# Side-chain swaps in a minibinder for PilT

The target is the twitching motility protein PilT from Tindallia.

Target sequence: MIKLIVGKKGSGKTKAMVGMSNEAVKKTKGHVVFIDVDQSRMFQVDYRARFMHLSEYNIENENEFFGFLCGVVASNYDIDHIFIDGLMQVSKSDLEDMGRFFDRLDKLEKKFNITFVIGISWEEDEIPEFLHRYKIDKLP

Starting binder: SMERAVDAVLERYFRVQERLLEEAKGEEEKREVRRRLRRIDERLRELAEEVSPAAFVGMVAAVIALL

Structure prediction before any mutation:
């Protein structure tokens, strides 16, 4: 499953994602990975989740980030959930131009049966139509 | 160059593999490490066909970080 948490900065997007990650580690028998551009989120994420700080990996666009996700999935057969905060800070494209990224993410999700939860800093009324196939939680 | 970046990250990956095998205590643990590394290598080869060289560097870097 791919789920989107959409909201502007300060909307509570990160708090919602941290809460969902901390619930997932309690219920899953697999591994939880939390990926963020902000290292300070490590102190809020349950220690049972693997926290990965993106700025350590010299990733400059969404294509390179997709490669990084492939590496995360390749390294561990037991990954159940991947939480992604800061996608729009890594991307060089506006959300409406990221169709290829999400099409490739769909294939990765289906191949490995991983739940992706993605925080998106975007106007909730301007979500592109091609993303409406996903479950979207809009934050005020 | 990108070719040098790919070669460098693969060299780092191979050194990490060697260290994991050297740190393994006994033949049973070595077999488990080899099995794990073989599975990762199979996934890397499969996924490498779908990514650019720059994305491949990021892919291998993520594997190194999680080992």
């Amino acid at each position: 499953m791919i789920k989107l948490i959409v909201g502007k900065k300060g909307s509570g997007k990160t708090k919602a994602m941290v809460g969902m990650s901390n619930e997932a580690v309690k219920k899953t028998k697999g591994h939880v990975v939390f990926i963020d551009v902000d290292q300070s989120r490590m102190f809020q994420v349950d220690y049972r989740a693997r926290f990965m700080h993106l700025s350590e990996y010299n990733i400059e666009n969404e294509n390179e980030f997709f490669g990084f996700l492939c590496g995360v999935v390749a390294s561990n057969y037991d990954i159940d959930h991947i939480f992604i905060d800061g996608l729009m800070q890594v991307s060089k494209s506006d959300l409406e131009d990221m169709g290829r990224f999400f099409d490739r993410l769909d294939k990765l999700e289906k191949k490995f049966n991983i739940t992706f939860v993605i925080g998106i800093s975007w106007e909730e009324d301007e979500i592109p139509e091609f993303l409406h196939r996903y479950k979207i939680d809009k934050l005020p | 160059s990108m070719e040098r970046a790919v070669d460098a990250v693969l060299e780092r990956y191979f050194r990490v593999q060697e260290r994991l095998l050297e740190e393994a205590k006994g033949e049973e643990e070595k077999r488990e490490v080899r099995r794990r590394l073989r599975r990762i290598d199979e996934r890397l080869r499969e996924l490498a066909e779908e990514v650019s060289p720059a994305a491949f560097v990021g892919m291998v870097a993520a594997v190194i970080a999680l080992l």

Every structure and every change in binding described here comes from computation, not experiment.

## Trial 1: isoleucine 40 to tyrosine

The starting binder is the first template, the design a swap must beat. Its Ile40, in the second helix, rests against the target's Ser75. Is predicted binding lower or higher with tyrosine here?

Result: Much lower. No reliable bound arrangement emerges, perhaps because the ring needs more room than this spot offers.

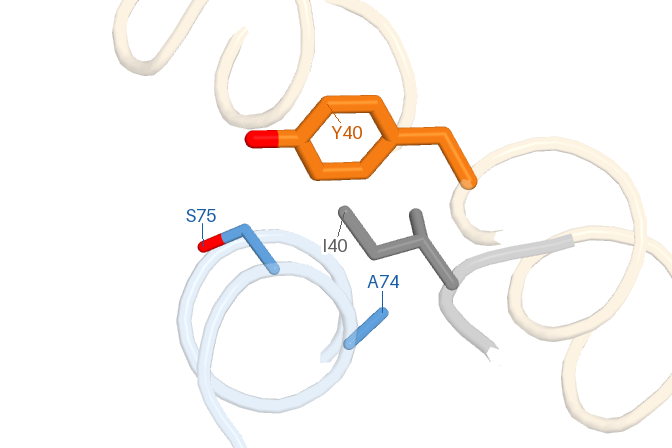
Isoleucine 40 to tyrosine near Ala74 and Ser75, with the old side chain gray, the new one orange and target residues blue. Throughout, dashed lines are the polar contacts of just the one model drawn; the discussion ignores those that don't recur across predictions.

## Trial 2: isoleucine 40 to valine

If the binder's Ile40 were shortened to valine beside the target's Ser75, would predicted binding suffer?

Result: No, it would hold steady. Valine still touches Ser75, so a smaller branched hydrocarbon seems sufficient. The template stays.

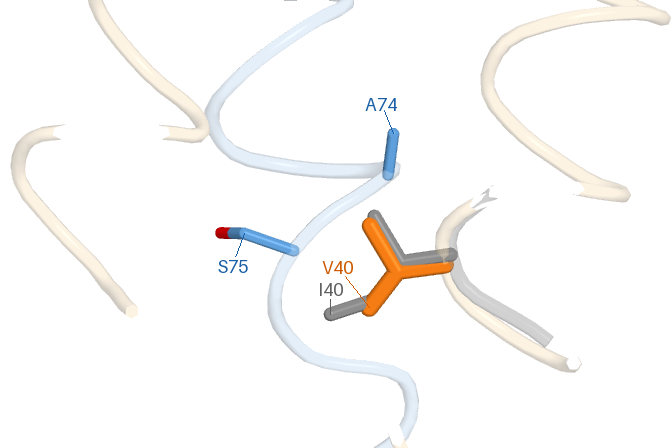
Isoleucine 40 to valine, near the target's Ala74 and Ser75.

## Trial 3: glutamate 50 to tryptophan

The binder's Glu50, in the second helix, makes a backbone hydrogen bond with the target's Arg104. How does tryptophan alter the predicted interaction?

Result: It is enhanced, and this design becomes the template. Trp50 keeps the bond and lies against the target's Phe66, Lys107, Leu108 and Lys111. Its broad ring probably covers a hydrophobic patch that glutamate left unused, including the hydrocarbon stems of the lysines.

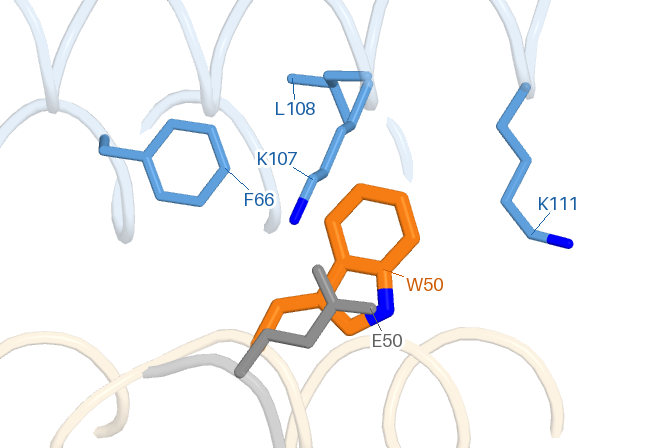
Glutamate 50 to tryptophan, among the target's Phe66, Lys107, Leu108 and Lys111.

## Trial 4: isoleucine 40 to valine, alongside Trp50

In the new template, Ile40 still meets the target's Ser75. Could valine now give a tighter predicted hold?

Result: No, the hold stays similar, and isoleucine remains. Valine preserves the contact, while the binder's Arg43 gains a hydrogen bond to the target's Asn76 backbone, without evident benefit.

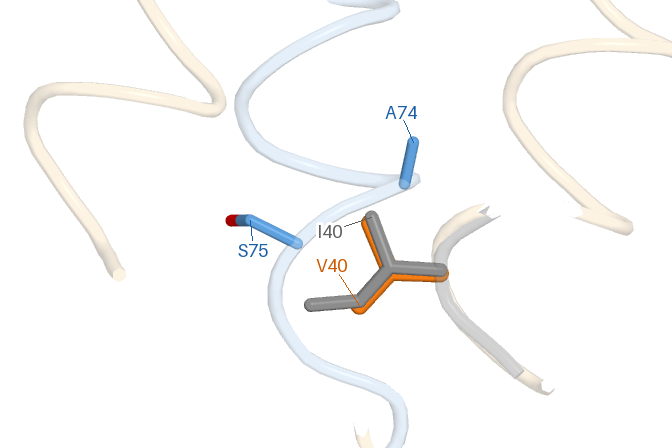
Isoleucine 40 to valine, beside the target's Ala74 and Ser75.

## Trial 5: tryptophan 50 to tyrosine

The binder's Trp50 touches the target's Phe66, Lys107, Leu108 and Lys111, with a backbone bond to Arg104. Would tyrosine be a step backward?

Result: Yes, predicted binding worsens sharply. Tyr50 reaches only the lysines, and the binder's Leu66 loses the target's Arg50, although the Arg43 bond to Asn76 appears again. The smaller ring apparently cannot span the patch.

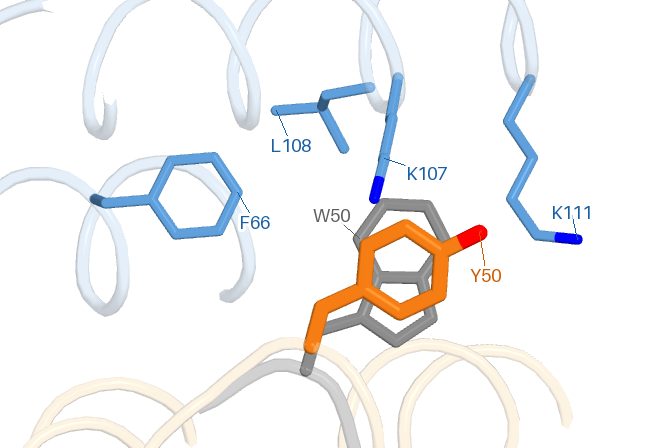
Tryptophan 50 to tyrosine, among the target's Phe66, Lys107, Leu108 and Lys111.

## Trial 6: valine 51 to isoleucine

The binder's Val51, in the loop between its second and third helices, touches the target's Phe66. Is predicted binding lower or higher with isoleucine?

Result: Neither; it is essentially the same. Isoleucine also reaches the target's Gly67, but an added contact need not bring a gain. Valine stays.

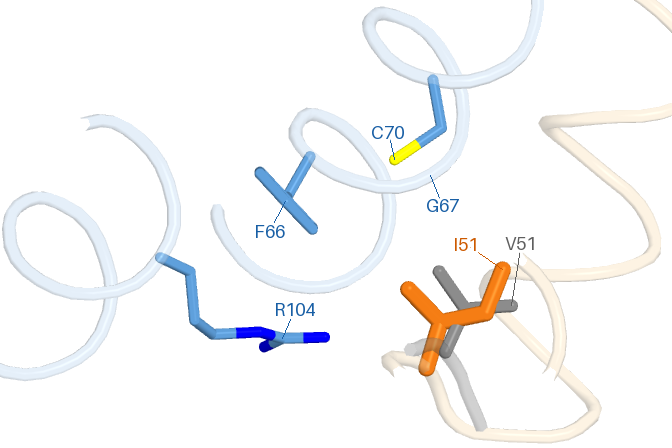
Valine 51 to isoleucine, near the target's Phe66, Gly67 and Cys70.

## Trial 7: isoleucine 40 to serine

If the binder's Ile40 gave way to a small, polar serine opposite the target's Ser75, would predicted binding suffer?

Result: Yes, it would. Serine hydrogen-bonds to the target's Ala74 backbone but no longer leans on Ser75. Together with the tyrosine and valine trials, this suggests a need for moderate nonpolar bulk.

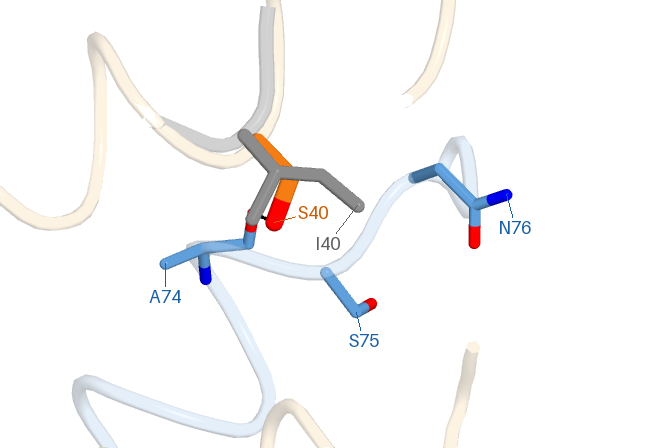
Isoleucine 40 to serine, near the target's Ala74, Ser75 and Asn76.

## Trial 8: leucine 66 to valine

Late in the binder's third helix, Leu66 nestles against the target's Arg50, Met52, Val72 and Ser75. What does valine do to the predicted interaction?

Result: It leaves it about the same, so leucine stays. Valine retains only Ser75, and the binder's Arg43 bonds to the target's Asn76 backbone. The contacts do not explain why losing so much reach costs so little.

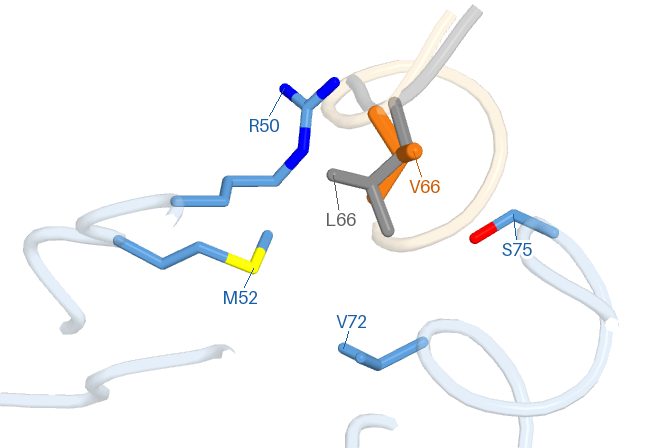
Leucine 66 to valine, near the target's Arg50, Met52, Val72 and Ser75.

## Trial 9: methionine 59 to histidine

The binder's Met59, in the third helix, lies across Gly67, Cys70 and Gly71 of a target helix. Could histidine tighten the predicted hold?

Result: No, the hold is far looser. Histidine keeps those neighbors and hydrogen-bonds to both glycine backbones, while the binder's Val51 and Ala62 gain contacts. The contacts alone do not account for the drop. Glycines leave a helix surface exposed, and a flexible nonpolar chain may fit it better than a rigid polar ring.

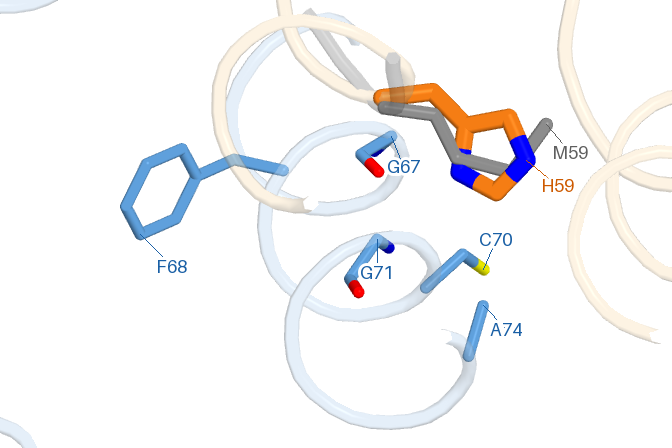
Methionine 59 to histidine, over the target's Gly67, Cys70 and Gly71.

## Trial 10: alanine 55 to leucine

Early in the binder's third helix, Ala55 touches the target's Asn63. Would leucine be a step backward?

Result: Yes, predicted binding worsens. Leucine adds the target's Glu64, and the Arg43 bond to Asn76 recurs. However, the binder's Ser52 loses its hydrogen bond to the target's Asn63, and Trp50 loses the target's Phe66 and Arg104. The extra bulk probably pushes neighboring residues out of place.

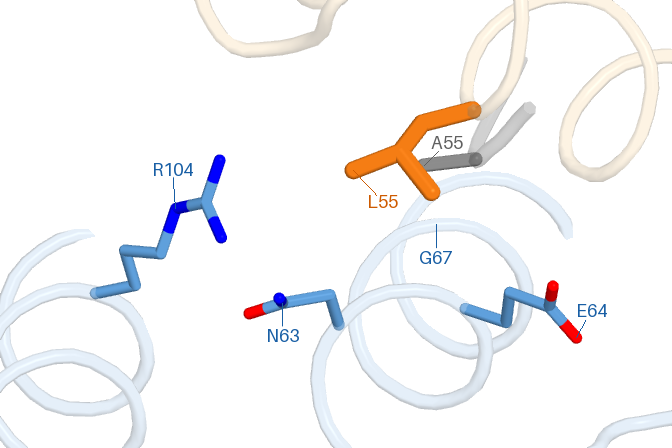
Alanine 55 to leucine, near the target's Asn63, Glu64 and Arg104.

## Trial 11: leucine 47 to asparagine

From the binder's second helix, Leu47 presses against the target's Cys70 and Phe112. Is predicted binding lower or higher with asparagine?

Result: Far lower, with no dependable model of the complex. Asparagine is close to leucine in size, but its polar amide is probably a poor partner for this greasy surface.

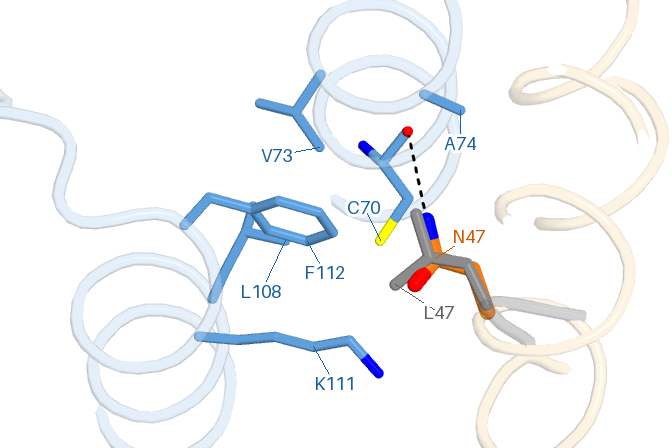
Leucine 47 to asparagine, near the target's Cys70, Leu108 and Phe112.

## Trial 12: methionine 59 to lysine

The binder's Met59 covers the target's Gly67, Cys70 and Gly71. If it became lysine, also long and flexible, would predicted binding suffer?

Result: Yes, severely, and the binder's placement becomes uncertain. Lysine would likely bury a charge with no partner. As with histidine, polarity seems unwelcome here.

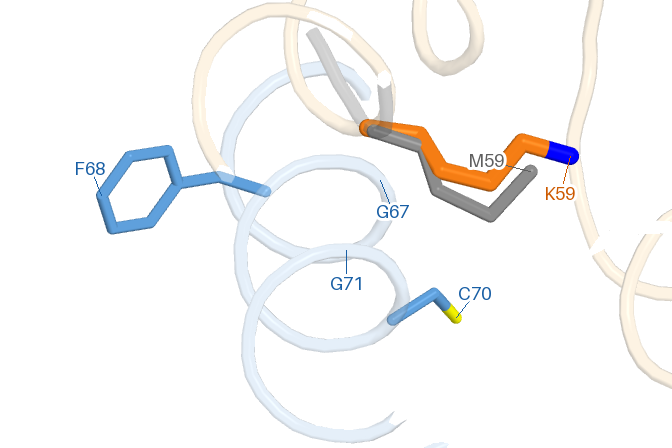
Methionine 59 to lysine, over the target's Gly67, Cys70 and Gly71.

## Trial 13: arginine 43 to tyrosine

The binder's Arg43, in the second helix, touches the target's Ala74 and Tyr77. How does tyrosine alter the predicted interaction?

Result: It is enhanced, and Tyr43 joins Trp50 in the template. The ring keeps Ala74 and trades Tyr77 for the target's Lys111 and Phe112. It plausibly extends the hydrophobic cluster around the binder's Leu47 and Trp50, while removing a positive charge near Lys111.

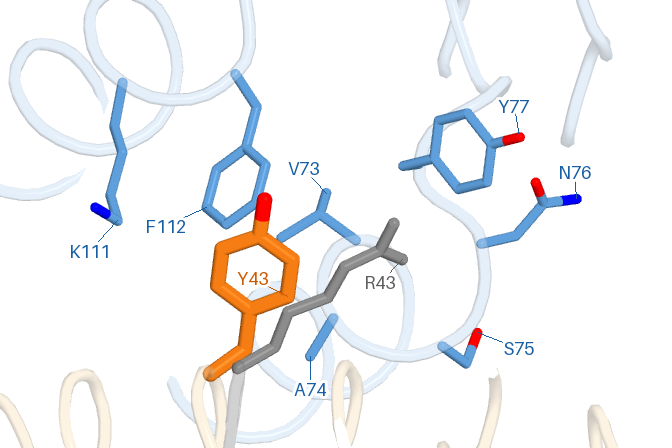
Arginine 43 to tyrosine, near the target's Ala74, Tyr77, Lys111 and Phe112.

## Trial 14: leucine 66 to aspartate

The binder's Leu66 sits among the target's Arg50, Met52, Val72 and Ser75. Could aspartate give a tighter predicted hold?

Result: No, a looser one. Aspartate forms a salt bridge with the target's Arg50 and hydrogen bonds with Ser75 and Asn76, but leaves Met52 and Val72. The binder's Ala65 also loses its backbone bond with Arg50, and Ala54 loses the target's Glu64. Since valine gave up Met52 and Val72 harmlessly, the likelier costs are stripping water from a charge and disturbing the helix's fit.

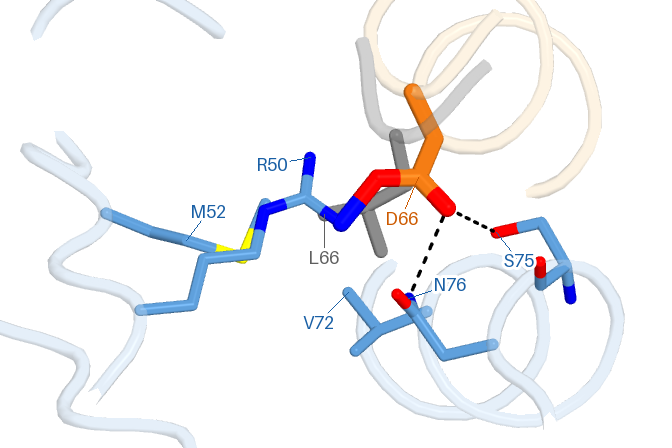
Leucine 66 to aspartate, near the target's Arg50, Ser75 and Asn76.

## Trial 15: alanine 55 to lysine

In this template, Ala55 only grazes the target's Asn63, Glu64, Gly67 and Phe68. Would lysine be a step backward?

Result: Yes, predicted binding worsens greatly, and no convincing complex forms. Given the leucine result, alanine's light contact probably reflects a narrow gap that larger side chains cannot fit.

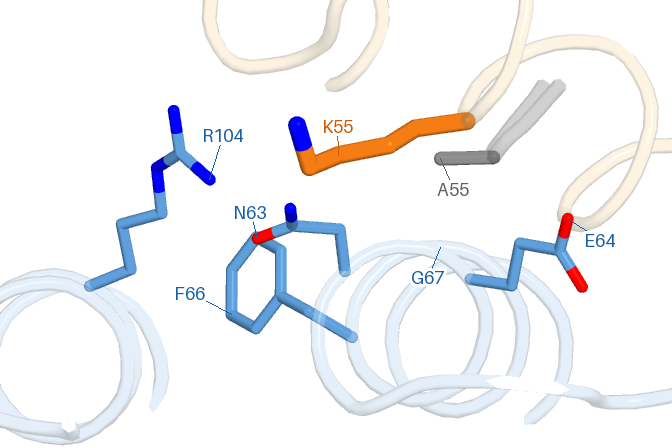
Alanine 55 to lysine, near the target's Asn63, Glu64 and Gly67.

## Trial 16: arginine 34 to alanine

The binder's Arg34, in the second helix, has no lasting contact with the target. Is predicted binding lower or higher with alanine?

Result: Neither. Alanine makes no consistent contact either, as expected for a position away from the interface. The template is unchanged.

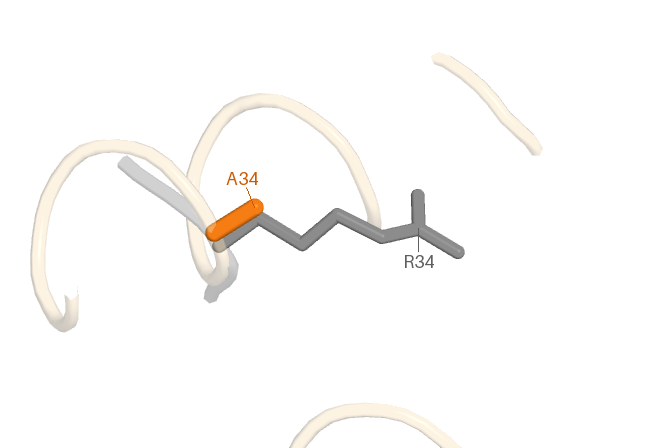
Arginine 34 to alanine, with no target residue close enough to draw.

## Trial 17: glycine 58 to lysine

The binder's Gly58, in the third helix, just brushes the target's Gly67 and Phe68. If it became lysine, would predicted binding suffer?

Result: No, it would improve, and Lys58 enters the template. Its stem runs along the target's Ile59, Glu64 and Phe68, and it hydrogen-bonds to the backbone of Tyr57 and Asn58. The binder's Ala62 also gains the target's Val72. Lysine seems to find both room and partners for its charged tip here, and replacing glycine may steady the helix.

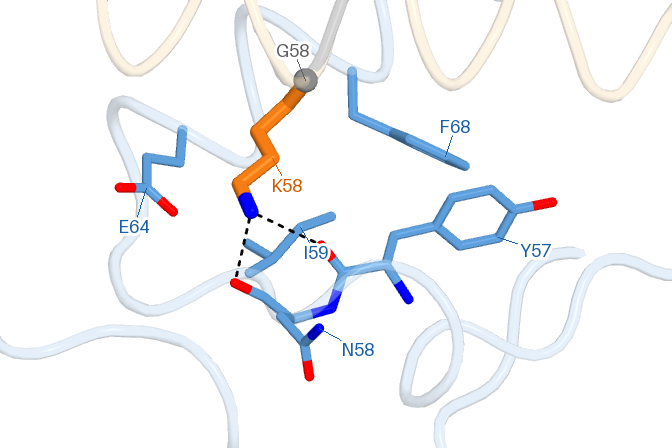
Glycine 58 to lysine, among the target's Tyr57, Asn58, Ile59, Glu64 and Phe68.

## Trial 18: alanine 62 to glutamate

One helical turn along, the binder's Ala62 meets the target's Phe68, Gly71 and Val72. What does glutamate do to the predicted interaction?

Result: It is greatly diminished. Glutamate keeps those contacts, but the binder's Lys58 loses the target's Tyr57, Ile59 and Phe68. The acid probably sits badly among nonpolar neighbors and may draw the lysine away.

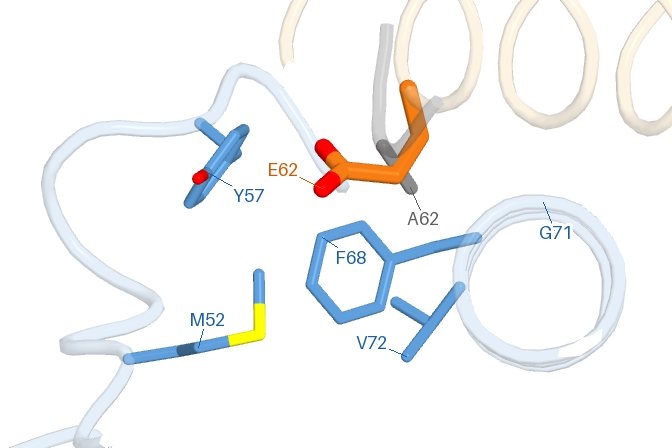
Alanine 62 to glutamate, near the target's Phe68, Gly71 and Val72.

## Trial 19: leucine 47 to glutamate

The binder's Leu47 still rests on the target's Cys70 and Phe112. Could glutamate tighten the predicted hold?

Result: No, the hold loosens. Glu47 makes no stable contact, the binder's Glu46 loses its salt bridge with the target's Lys111, and Trp50 loses the target's Phe66 and Arg104. New contacts from the binder's Arg36, Tyr43 and Lys58 do not compensate. As with asparagine, a polar group seems unable to replace leucine.

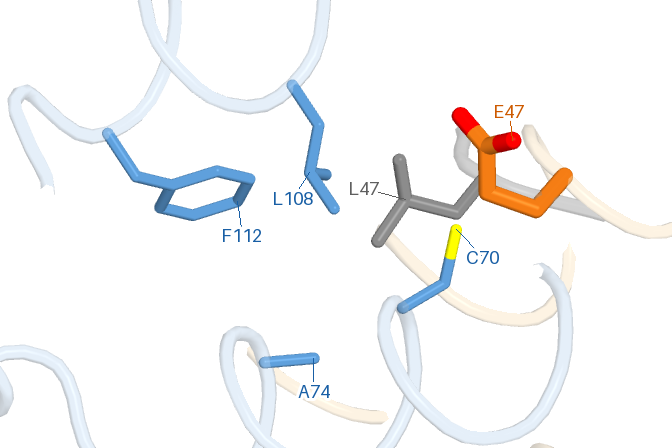
Leucine 47 to glutamate, near the target's Cys70, Leu108 and Phe112.

## The final design

The best design comes from trial 17 and carries three swaps: glutamate 50 to tryptophan, arginine 43 to tyrosine and glycine 58 to lysine. It is predicted to bind far better than the starting binder, with a confidently modelled interface.

Final binder: SMERAVDAVLERYFRVQERLLEEAKGEEEKREVRRRLRRIDEYLRELAEWVSPAAFVKMVAAVIALL

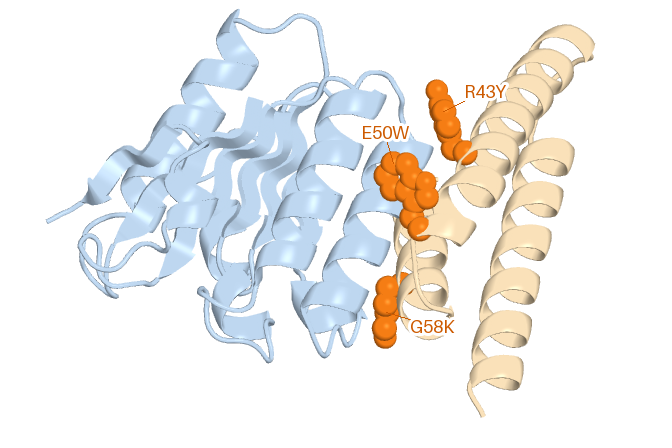
The whole final complex, with the target pale blue, the binder pale orange and side chains that differ from the start as orange spheres.

## What this target wants from a binder

The predictions favor hydrophobic coverage of the target helices bearing Phe66 to Ser75 and Arg104 to Phe112. On the binder's second helix, that means tyrosine at 43, leucine at 47 and tryptophan at 50, where tyrosine is no substitute. Isoleucine or valine serves at both 40 and 51.

On the binder's third helix, they favor methionine at 59 over the target's glycines, small alanines at 55 and 62, and leucine or valine at 66. Charge fits where it has partners: the binder's Lys58 reaches the backbone of a target loop, and Glu46 pairs with the target's Lys111.

The predictions argue against polar side chains at binder positions 47 and 59, acids at 62 and 66, bulk at 55, and tyrosine or serine at 40. A new hydrogen bond or salt bridge is no guarantee of better predicted binding, especially when it replaces a nonpolar fit or unsettles neighboring contacts.